# Sixty-nine residues against glycerol-3-phosphate cytidylyltransferase

The target, bacterial glycerol-3-phosphate cytidylyltransferase: MSKKIVGYTTGVYDMFHVGHLHLLKRAKNHCDYLIVGVSTDDLVMEYKKKLPIIPFEHRLEIISSLKFVDEVVAVSHRDKEKAYLDVGYDVLFVGDDWKGSQIFNNLERFLKKNGARIEYFPYTQDVSSTKFTDILTAISSENFGS

The starting minibinder: SRRERVLALLEKMKDEFDDGFDEIEFYLFIDEIEENVDTDVEGALETLEHLKGRFPDLVEEIMEILRAQ

This is the structural model for those sequences.
């Protein structure tokens, strides 16, 4: 039986939309088994100082229901080397904004020693949860007189 | 102040950021810039270079503020 390529990518996936879907489909086209990490509410609160609009359990359920997502895991911390050791992927999918950064250069060296790699995707801006959040914020400000 | 002007532009950048699959990395870079704005301007400029592809105008504006002393 030939070796299966395990792919990994992570996100918040708040207010899931077609942009998220396209990124996950692209990732699946480049691997045989796609694991998706979904950020917990506590992790998002830690770095963003705001909770996602959709609770973690619902975001996890939505992602796990996609036919091309083979497994979901909770992401509760920022340590990408530990994430590799916990998940054991062959390829990590990230947006190309971070290519060449010290963080991802260091991660690339770590992964290469372990037989894994990073594959960078161009960013796609079809629709985003940020647009929905902006609308909700504007409505709240106007309605309650901020 | 220089810090207040940079932070205001970083807030605008956060408002424009799409929730793709690298949000935590984006916020890590934002935190690094905020931490370094007063103490390590060269570090802040280096981190800003990685945001230039998506936010060319905002990054350039912040860099001008940081370089002006």
């Amino acid at each position: 039986m030939s070796k299966k390529i395990v792919g990994y990518t992570t996100g918040v996936y708040d207010m899931f939309h077609v942009g998220h879907l396209h990124l996950l489909k692209r990732a699946k086209n480049h691997c045989d088994y796609l694991i998706v990490g979904v950020s917990t509410d506590d992790l998002v609160m830690e770095y963003k100082k705001k909770l996602p609009i959709i609770p973690f359990e619902h975001r996890l359920e939505i992602i796990s229901s996609l036919k091309f997502v083979d497994e979901v895991v909770a992401v509760s911390h920022r340590d990408k080397e530990k994430a590799y050791l916990d998940v054991g992927y062959d390829v990590l999918f990230v947006g190309d904004d971070w290519k060449g950064s010290q963080i991802f250069n260091n991660l690339e060296r770590f992964l290469k020693k372990n037989g894994a790699r990073i594959e960078y995707f161009p960013y796609t801006q079809d629709v985003s949860s940020t647009k929905f959040t902006d609308i909700l914020t504007a409505i709240s400000s106007e309605n309650f007189g901020s | 102040s220089r810090r207040e002007r940079v932070l205001a532009l970083l807030e605008k950048m956060k408002d424009e950021f799409d929730d793709g699959f690298d949000e935590i990395e984006f916020y890590l870079f934002i935190d690094e810039i905020e931490e370094n704005v007063d103490t390590d301007v060269e570090g802040a400029l280096e981190t800003l270079e990685h945001l230039k592809g998506r936010f060319p105008d905002l990054v350039e504006e912040i860099m001008e503020i940081l370089r002006a002393q």

The binder meets the target with a loop and its second and third helices. The loop runs past the target's Leu23, Gly95 and Ser129. Helix 2 lies between the target's Tyr47 and Trp98, near the positive charges of Lys48, Arg78 and Lys80, while helix 3 reaches the target's Asp97 to Ser101.

Every structure and binding effect described here is a computed prediction, not a measurement. Each round mutates the parent, meaning the best binder so far, which begins as the starting design.

## Helix 2 and its neighbours

Round 1: what happens when Ile24, in helix 2, becomes Val?

Result: predicted binding is essentially unchanged, and the parent stays. Both side chains rest against the target's Tyr47 and Arg78, so the extra carbon of Ile appears dispensable.

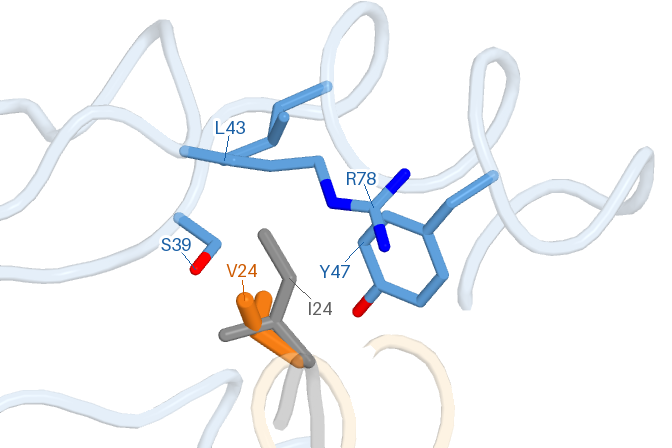
Ile24 to Val near Tyr47 and Arg78, with the old side chain gray, the new one orange and target residues blue. These views use one predicted model apiece and draw its polar contacts as dashes; a bond that most other predictions lack is treated as absent in the text.

Round 2: how does the binder respond to Phe17 to Tyr, Phe29 to Arg and Arg54 to Asn together?

Result: the modelled interaction gets weaker, so none is kept. Loop position 17 only grazes the target either way. In helix 2, Phe29 lies against the target's Trp98, Ser101 and Ile103, whereas Arg merely brushes Ile103. In helix 3, Asn54 gives up the salt bridge to the target's Asp97. Either loss could matter, but this round cannot separate them.

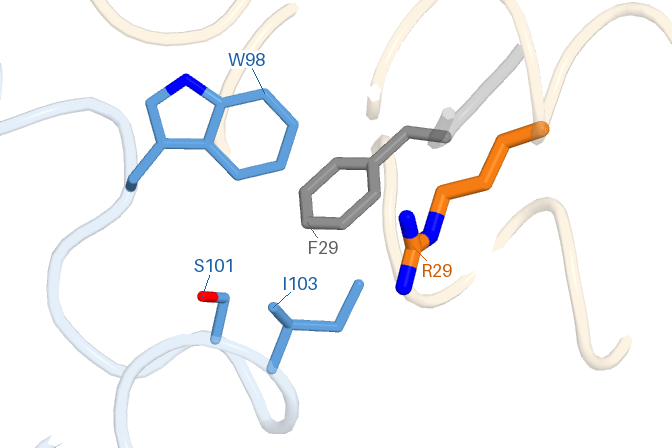
Phe29 to Arg beside the target's Trp98, Ser101 and Ile103.

Round 3: what does shortening Glu25 to Asp do in helix 2?

Result: predicted binding holds about level, and the parent keeps Glu. Asp still forms the salt bridge with the target's Lys80 and touches Trp98 and Phe104, suggesting that either acid has enough reach.

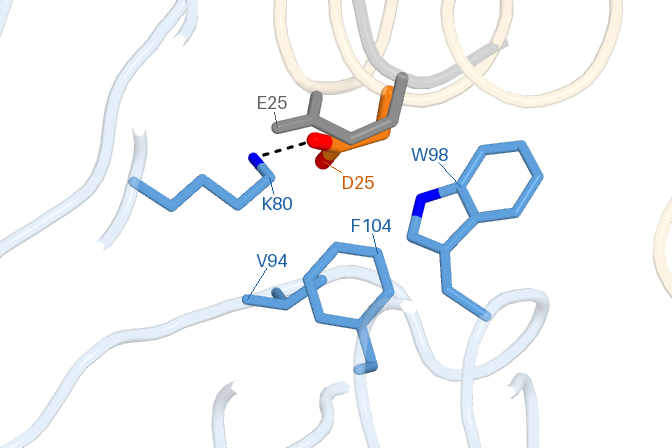
Glu25 to Asp among the target's Lys80, Trp98 and Phe104.

Round 4: how does Glu23 to Tyr fare, also in helix 2?

Result: the variant is a poorer predicted binder and is dropped. Glu23 sits against the target's Val12, hydrogen-bonds to Tyr47 and forms a salt bridge with Lys48. Tyr finds no steady contact, and the binder shifts position. A bulky, neutral ring is probably a poor substitute for a carboxylate serving both polar partners.

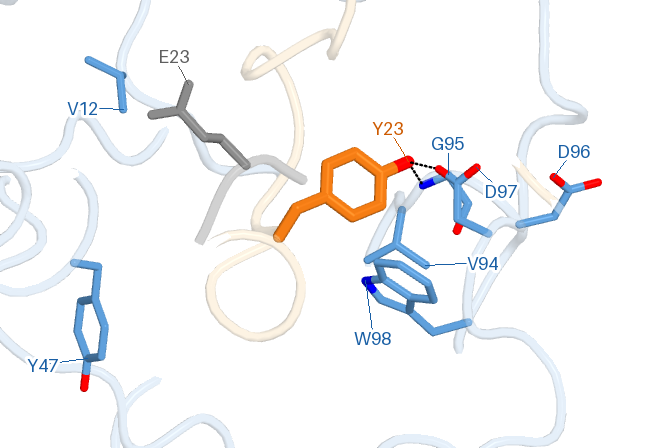
Glu23 to Tyr, with target residues including Val12, Tyr47 and Trp98.

## The loop and its surroundings

Round 5: what follows from Asp19 to Lys in the loop?

Result: the mutation is predicted to diminish binding, so Asp stays. Asp19 hydrogen-bonds to the target's Ser129. Lys loses that bond and brings a positive charge close to the target's Lys48, where repulsion likely adds to the cost.

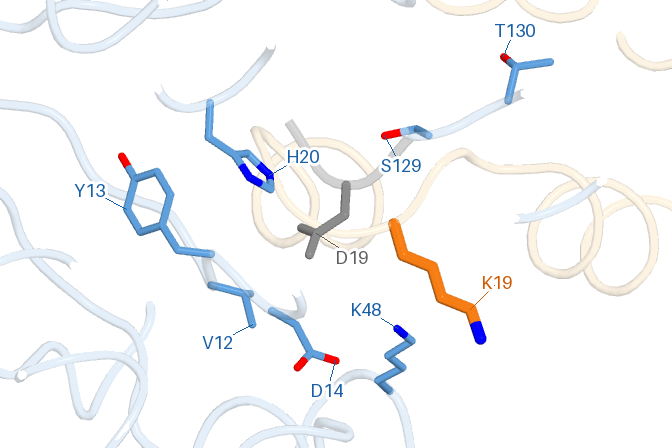
Asp19 to Lys near the target's Lys48, Ser129 and Thr130.

Round 6: what about Phe17 to Gly, Glu23 to Tyr and Phe26 to Ile?

Result: modelled binding weakens, and the parent stands. Gly17 loses a faint contact with the target's Thr130, while Ile26 in helix 2 touches the target's Trp98 as Phe does. This time Tyr23 reaches the target's Val12 and Lys48, but without Glu's hydrogen bond or salt bridge. Round 4 makes it a suspect, though the other mutations may contribute.

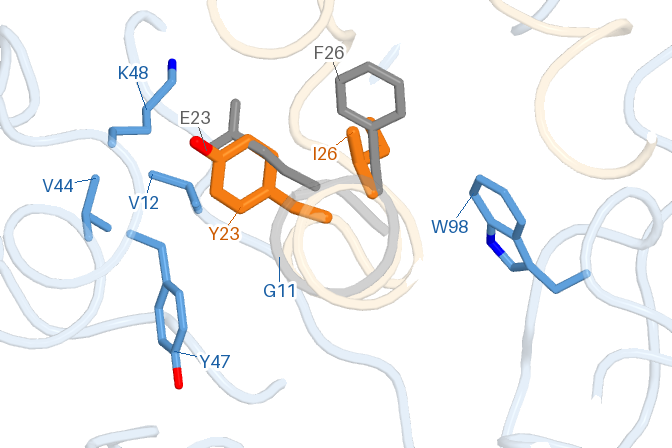
Glu23 to Tyr and Phe26 to Ile, with the target's Val12, Tyr47, Lys48 and Trp98.

Round 7: how do Asp18 to Asn, Phe21 to Leu and Gly53 to Lys work out?

Result: this is a better predicted binder, and it becomes the parent with all three mutations. In the loop, Phe21 contacts the target's Tyr13, Leu23, Val94 and Gly95; Leu keeps Leu23 and trades the rest for His20 and Tyr123. Asn18 makes only glancing contacts, as Asp does. Where helix 3 had a Gly with no steady contact, Lys53 just reaches the target's acidic Asp96 and Asp97. A better nonpolar fit and complementary charge are both plausible, but no mutation can be credited alone.

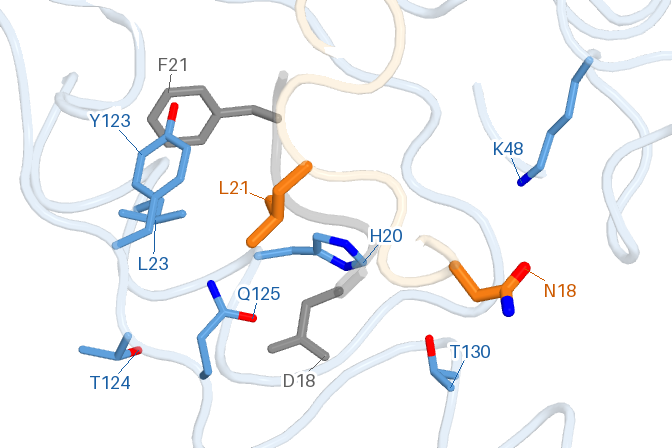
Phe21 to Leu and Asp18 to Asn near the target's His20, Leu23, Tyr123 and Thr130.

## The rings and nonpolar side chains of helix 2

Round 8: what is the effect of Phe26 to Arg?

Result: predicted binding drops sharply, and the variant is discarded. In this parent Phe26 only skims the target's Trp98, yet with Arg the binder cannot be placed reliably. So light a contact does not explain the loss; Phe may help support the binder's own shape.

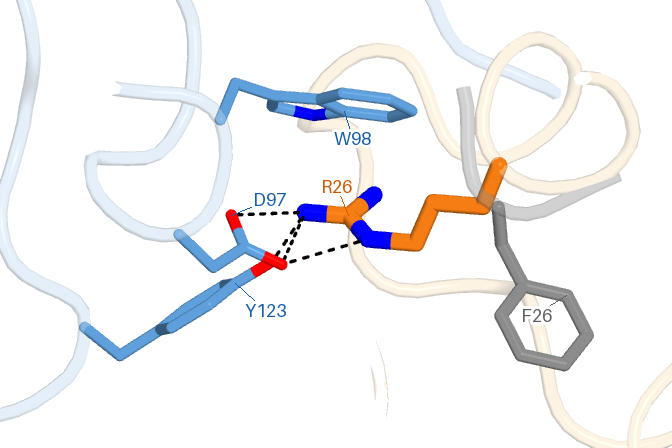
Phe26 to Arg, with the target's Asp97, Trp98 and Tyr123.

Round 9: and Tyr27 to Gln?

Result: the variant is a far poorer predicted binder, so Tyr remains. Its ring lies against the target's Tyr47 and Lys48, while the Gln variant yields no trustworthy bound arrangement. A flexible amide presumably cannot replace that broad, flat surface.

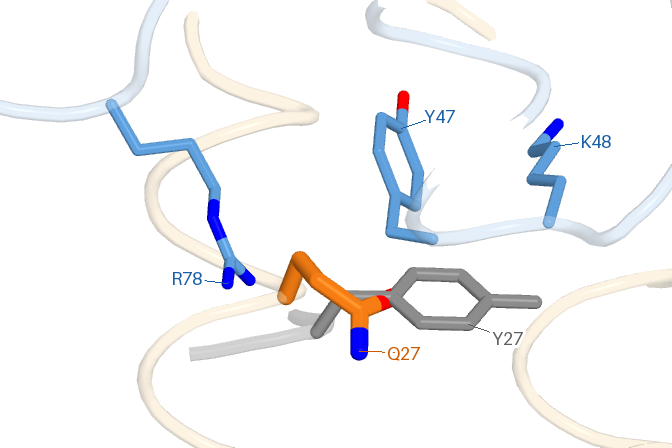
Tyr27 to Gln near the target's Tyr47, Lys48 and Arg78.

Round 10: what comes of Leu28 to Ile?

Result: the change is predicted to diminish binding and is not kept. Leu28 leans on the target's Arg78, but Ile contacts Ile103 instead. The two are isomers, so shape is the likely issue: Ile branches closer to the backbone.

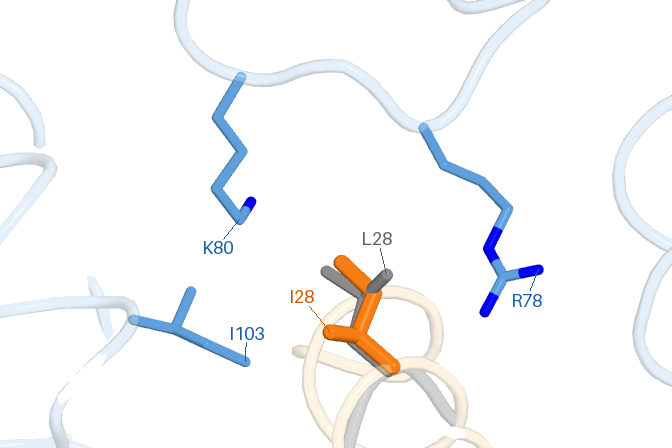
Leu28 to Ile with the target's Arg78, Lys80 and Ile103.

## From helix 3 back to the loop

Round 11: how does His50 to Asn play out in helix 3?

Result: the modelled interaction weakens, and His stays. His50 hydrogen-bonds to the backbone of the target's Asp97 and nestles against Gly100 and Ser101. Asn retains only Ser101, perhaps because it is too short. Elsewhere, the binder's Asp31 loses its salt bridge with the target's Arg78.

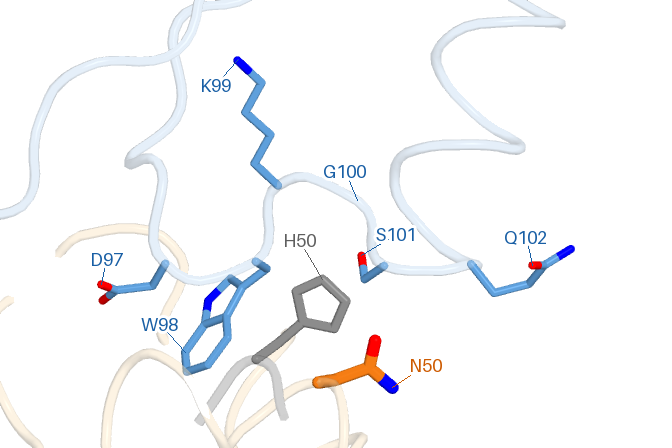
Her50 position, His to Asn, beside the target's Asp97, Gly100 and Ser101.

Round 12: what happens with Asp19 to Leu, Glu23 to Trp and Asp31 to Tyr?

Result: predicted binding falls steeply, and all three are dropped. In the parent, Asp19 bonds through its backbone to the target's Ser129, while Glu23 and Asp31 in helix 2 pair with the target's Lys48 and Arg78. The variant has no dependable placement. Removing three acids from a positively charged site is a plausible cause, though their shares are unknown.

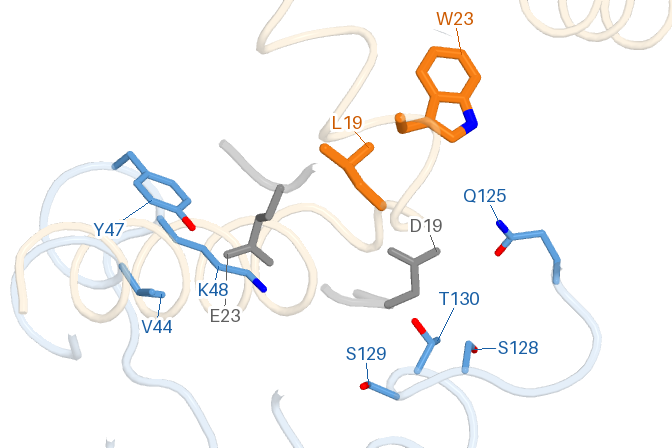
Asp19 to Leu and Glu23 to Trp, laid onto the parent's pose near the target's Tyr47, Lys48 and Ser129.

Round 13: how does the loop respond to Leu21 to His?

Result: the modelled interaction gets much weaker, so Leu is retained. His keeps contact with the target's Leu23 and gains a hydrogen bond to the backbone of Thr10, but leaves His20 and Tyr123. The binder's His50 also loses its hydrogen bond. The new bond apparently does not make up for putting a polar ring in a greasy spot.

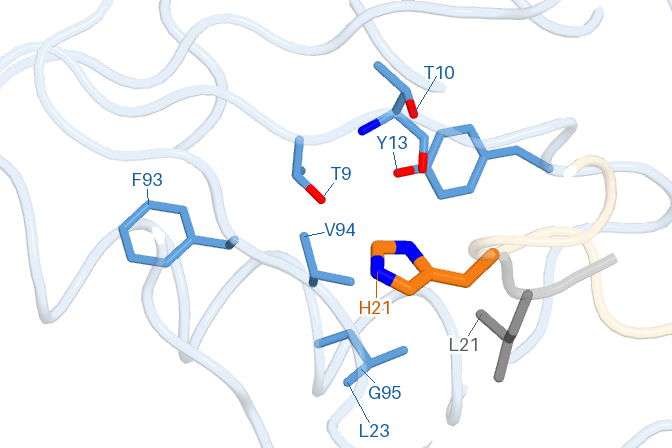
Leu21 to His near the target's Thr10, Leu23 and Val94.

Round 14: what about Asp22 to Gln, next door?

Result: this is a much poorer predicted binder, and it is set aside. Asp22 hydrogen-bonds to the target's Trp98 and the backbone of Gly95. Gln touches the target's Val94, Trp98 and Phe104 without those bonds, and the binder shifts. The short carboxylate seems to hold the loop in register.

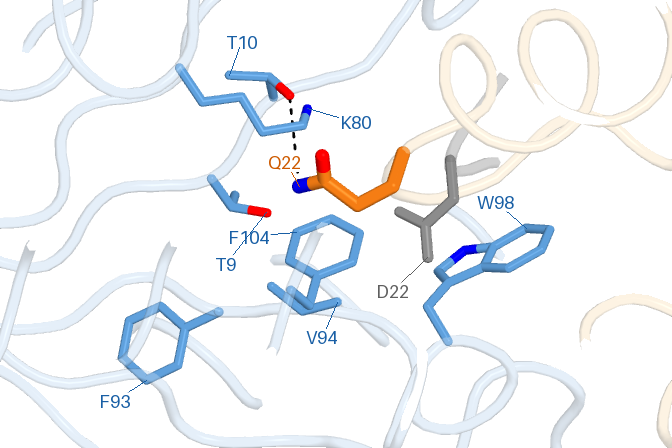
Asp22 to Gln among the target's Val94, Trp98 and Phe104.

## Around the edges of helix 2

Round 15: what does Glu32 to Val do in helix 2?

Result: the mutation is predicted to boost binding and joins the parent. Glu grazes the target's Gln102 and Ile103, and Val only Ile103, which says little about the gain. Indirect effects may contribute: the binder's Lys53 now forms a salt bridge with the target's Asp97, and the backbone of the binder's Asp19 bonds to the target's His17.

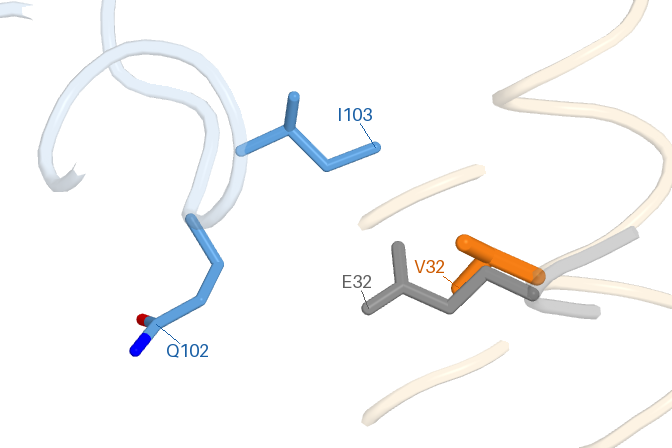
Glu32 to Val beside the target's Gln102 and Ile103.

Round 16: how do Leu21 to Glu, Ile24 to Glu and Glu46 to Asp fare?

Result: modelled binding gets weaker, leaving the parent unchanged. Glu21 keeps the target's His20 and Leu23 but loses Tyr123. Glu24 retains Ile's partners, and position 46 in helix 3 has no steady contact either way. The binder's Asp22 loses its bond to the target's Gly95 and sits near the like charge of Asp97. A charge at position 21 may unsettle the loop, but it is not tested alone.

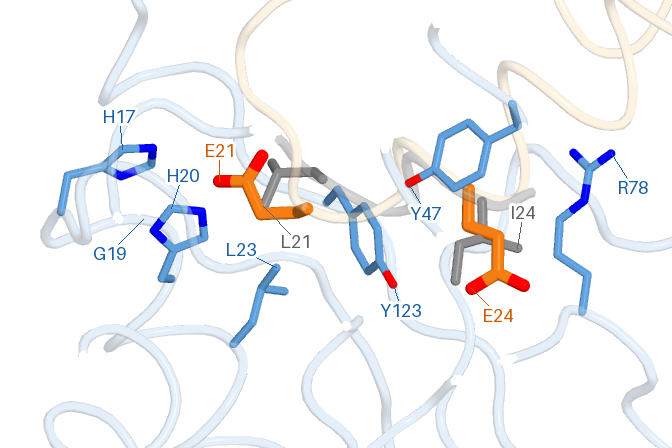
Leu21 to Glu and Ile24 to Glu, with the target's His20, Leu23, Tyr47 and Arg78.

## What this target wants

The best design comes from round 15 and carries Asn18, Leu21, Val32 and Lys53. It is a far better predicted binder than the start, with a confidently modelled interface.

Its sequence: SRRERVLALLEKMKDEFNDGLDEIEFYLFIDVIEENVDTDVEGALETLEHLKKRFPDLVEEIMEILRAQ

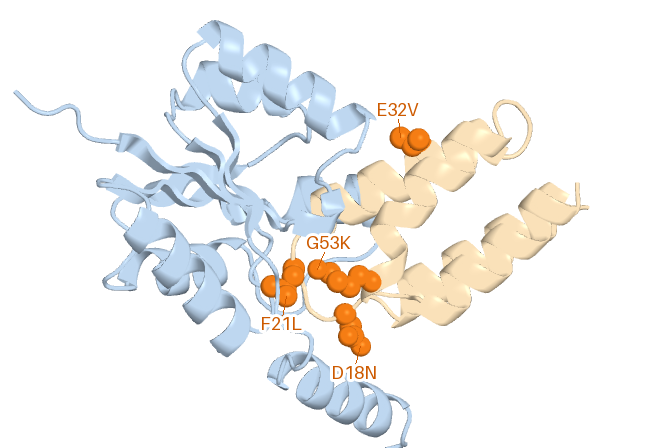
The final complex, with the target pale blue, the binder pale orange and side chains that differ from the start as orange spheres.

In the binder's loop, the predictions favor nonpolar Leu21 against the target's Leu23, and short, acidic Asp22 bonding to the target's Gly95 and Trp98.

Along helix 2, they favor acids facing the target's positive charges: Glu23 for Lys48, Glu or Asp at 25 for Lys80 and, less certainly, Asp31 for Arg78. Nonpolar surface fills the spaces, with Ile or Val at 24, Phe26, Tyr27, Leu28, Val32 and probably Phe29.

In helix 3, they favor His50 against the target's Asp97 backbone. Lys53 and Arg54 complement the target's Asp96 and Asp97, though neither is tested alone.

The predictions argue against a positive charge at binder position 19, polar replacements at 21, 26 or 27, and bulky rings at 23. Even modest swaps, such as Ile at 28 or Gln at 22, are best avoided.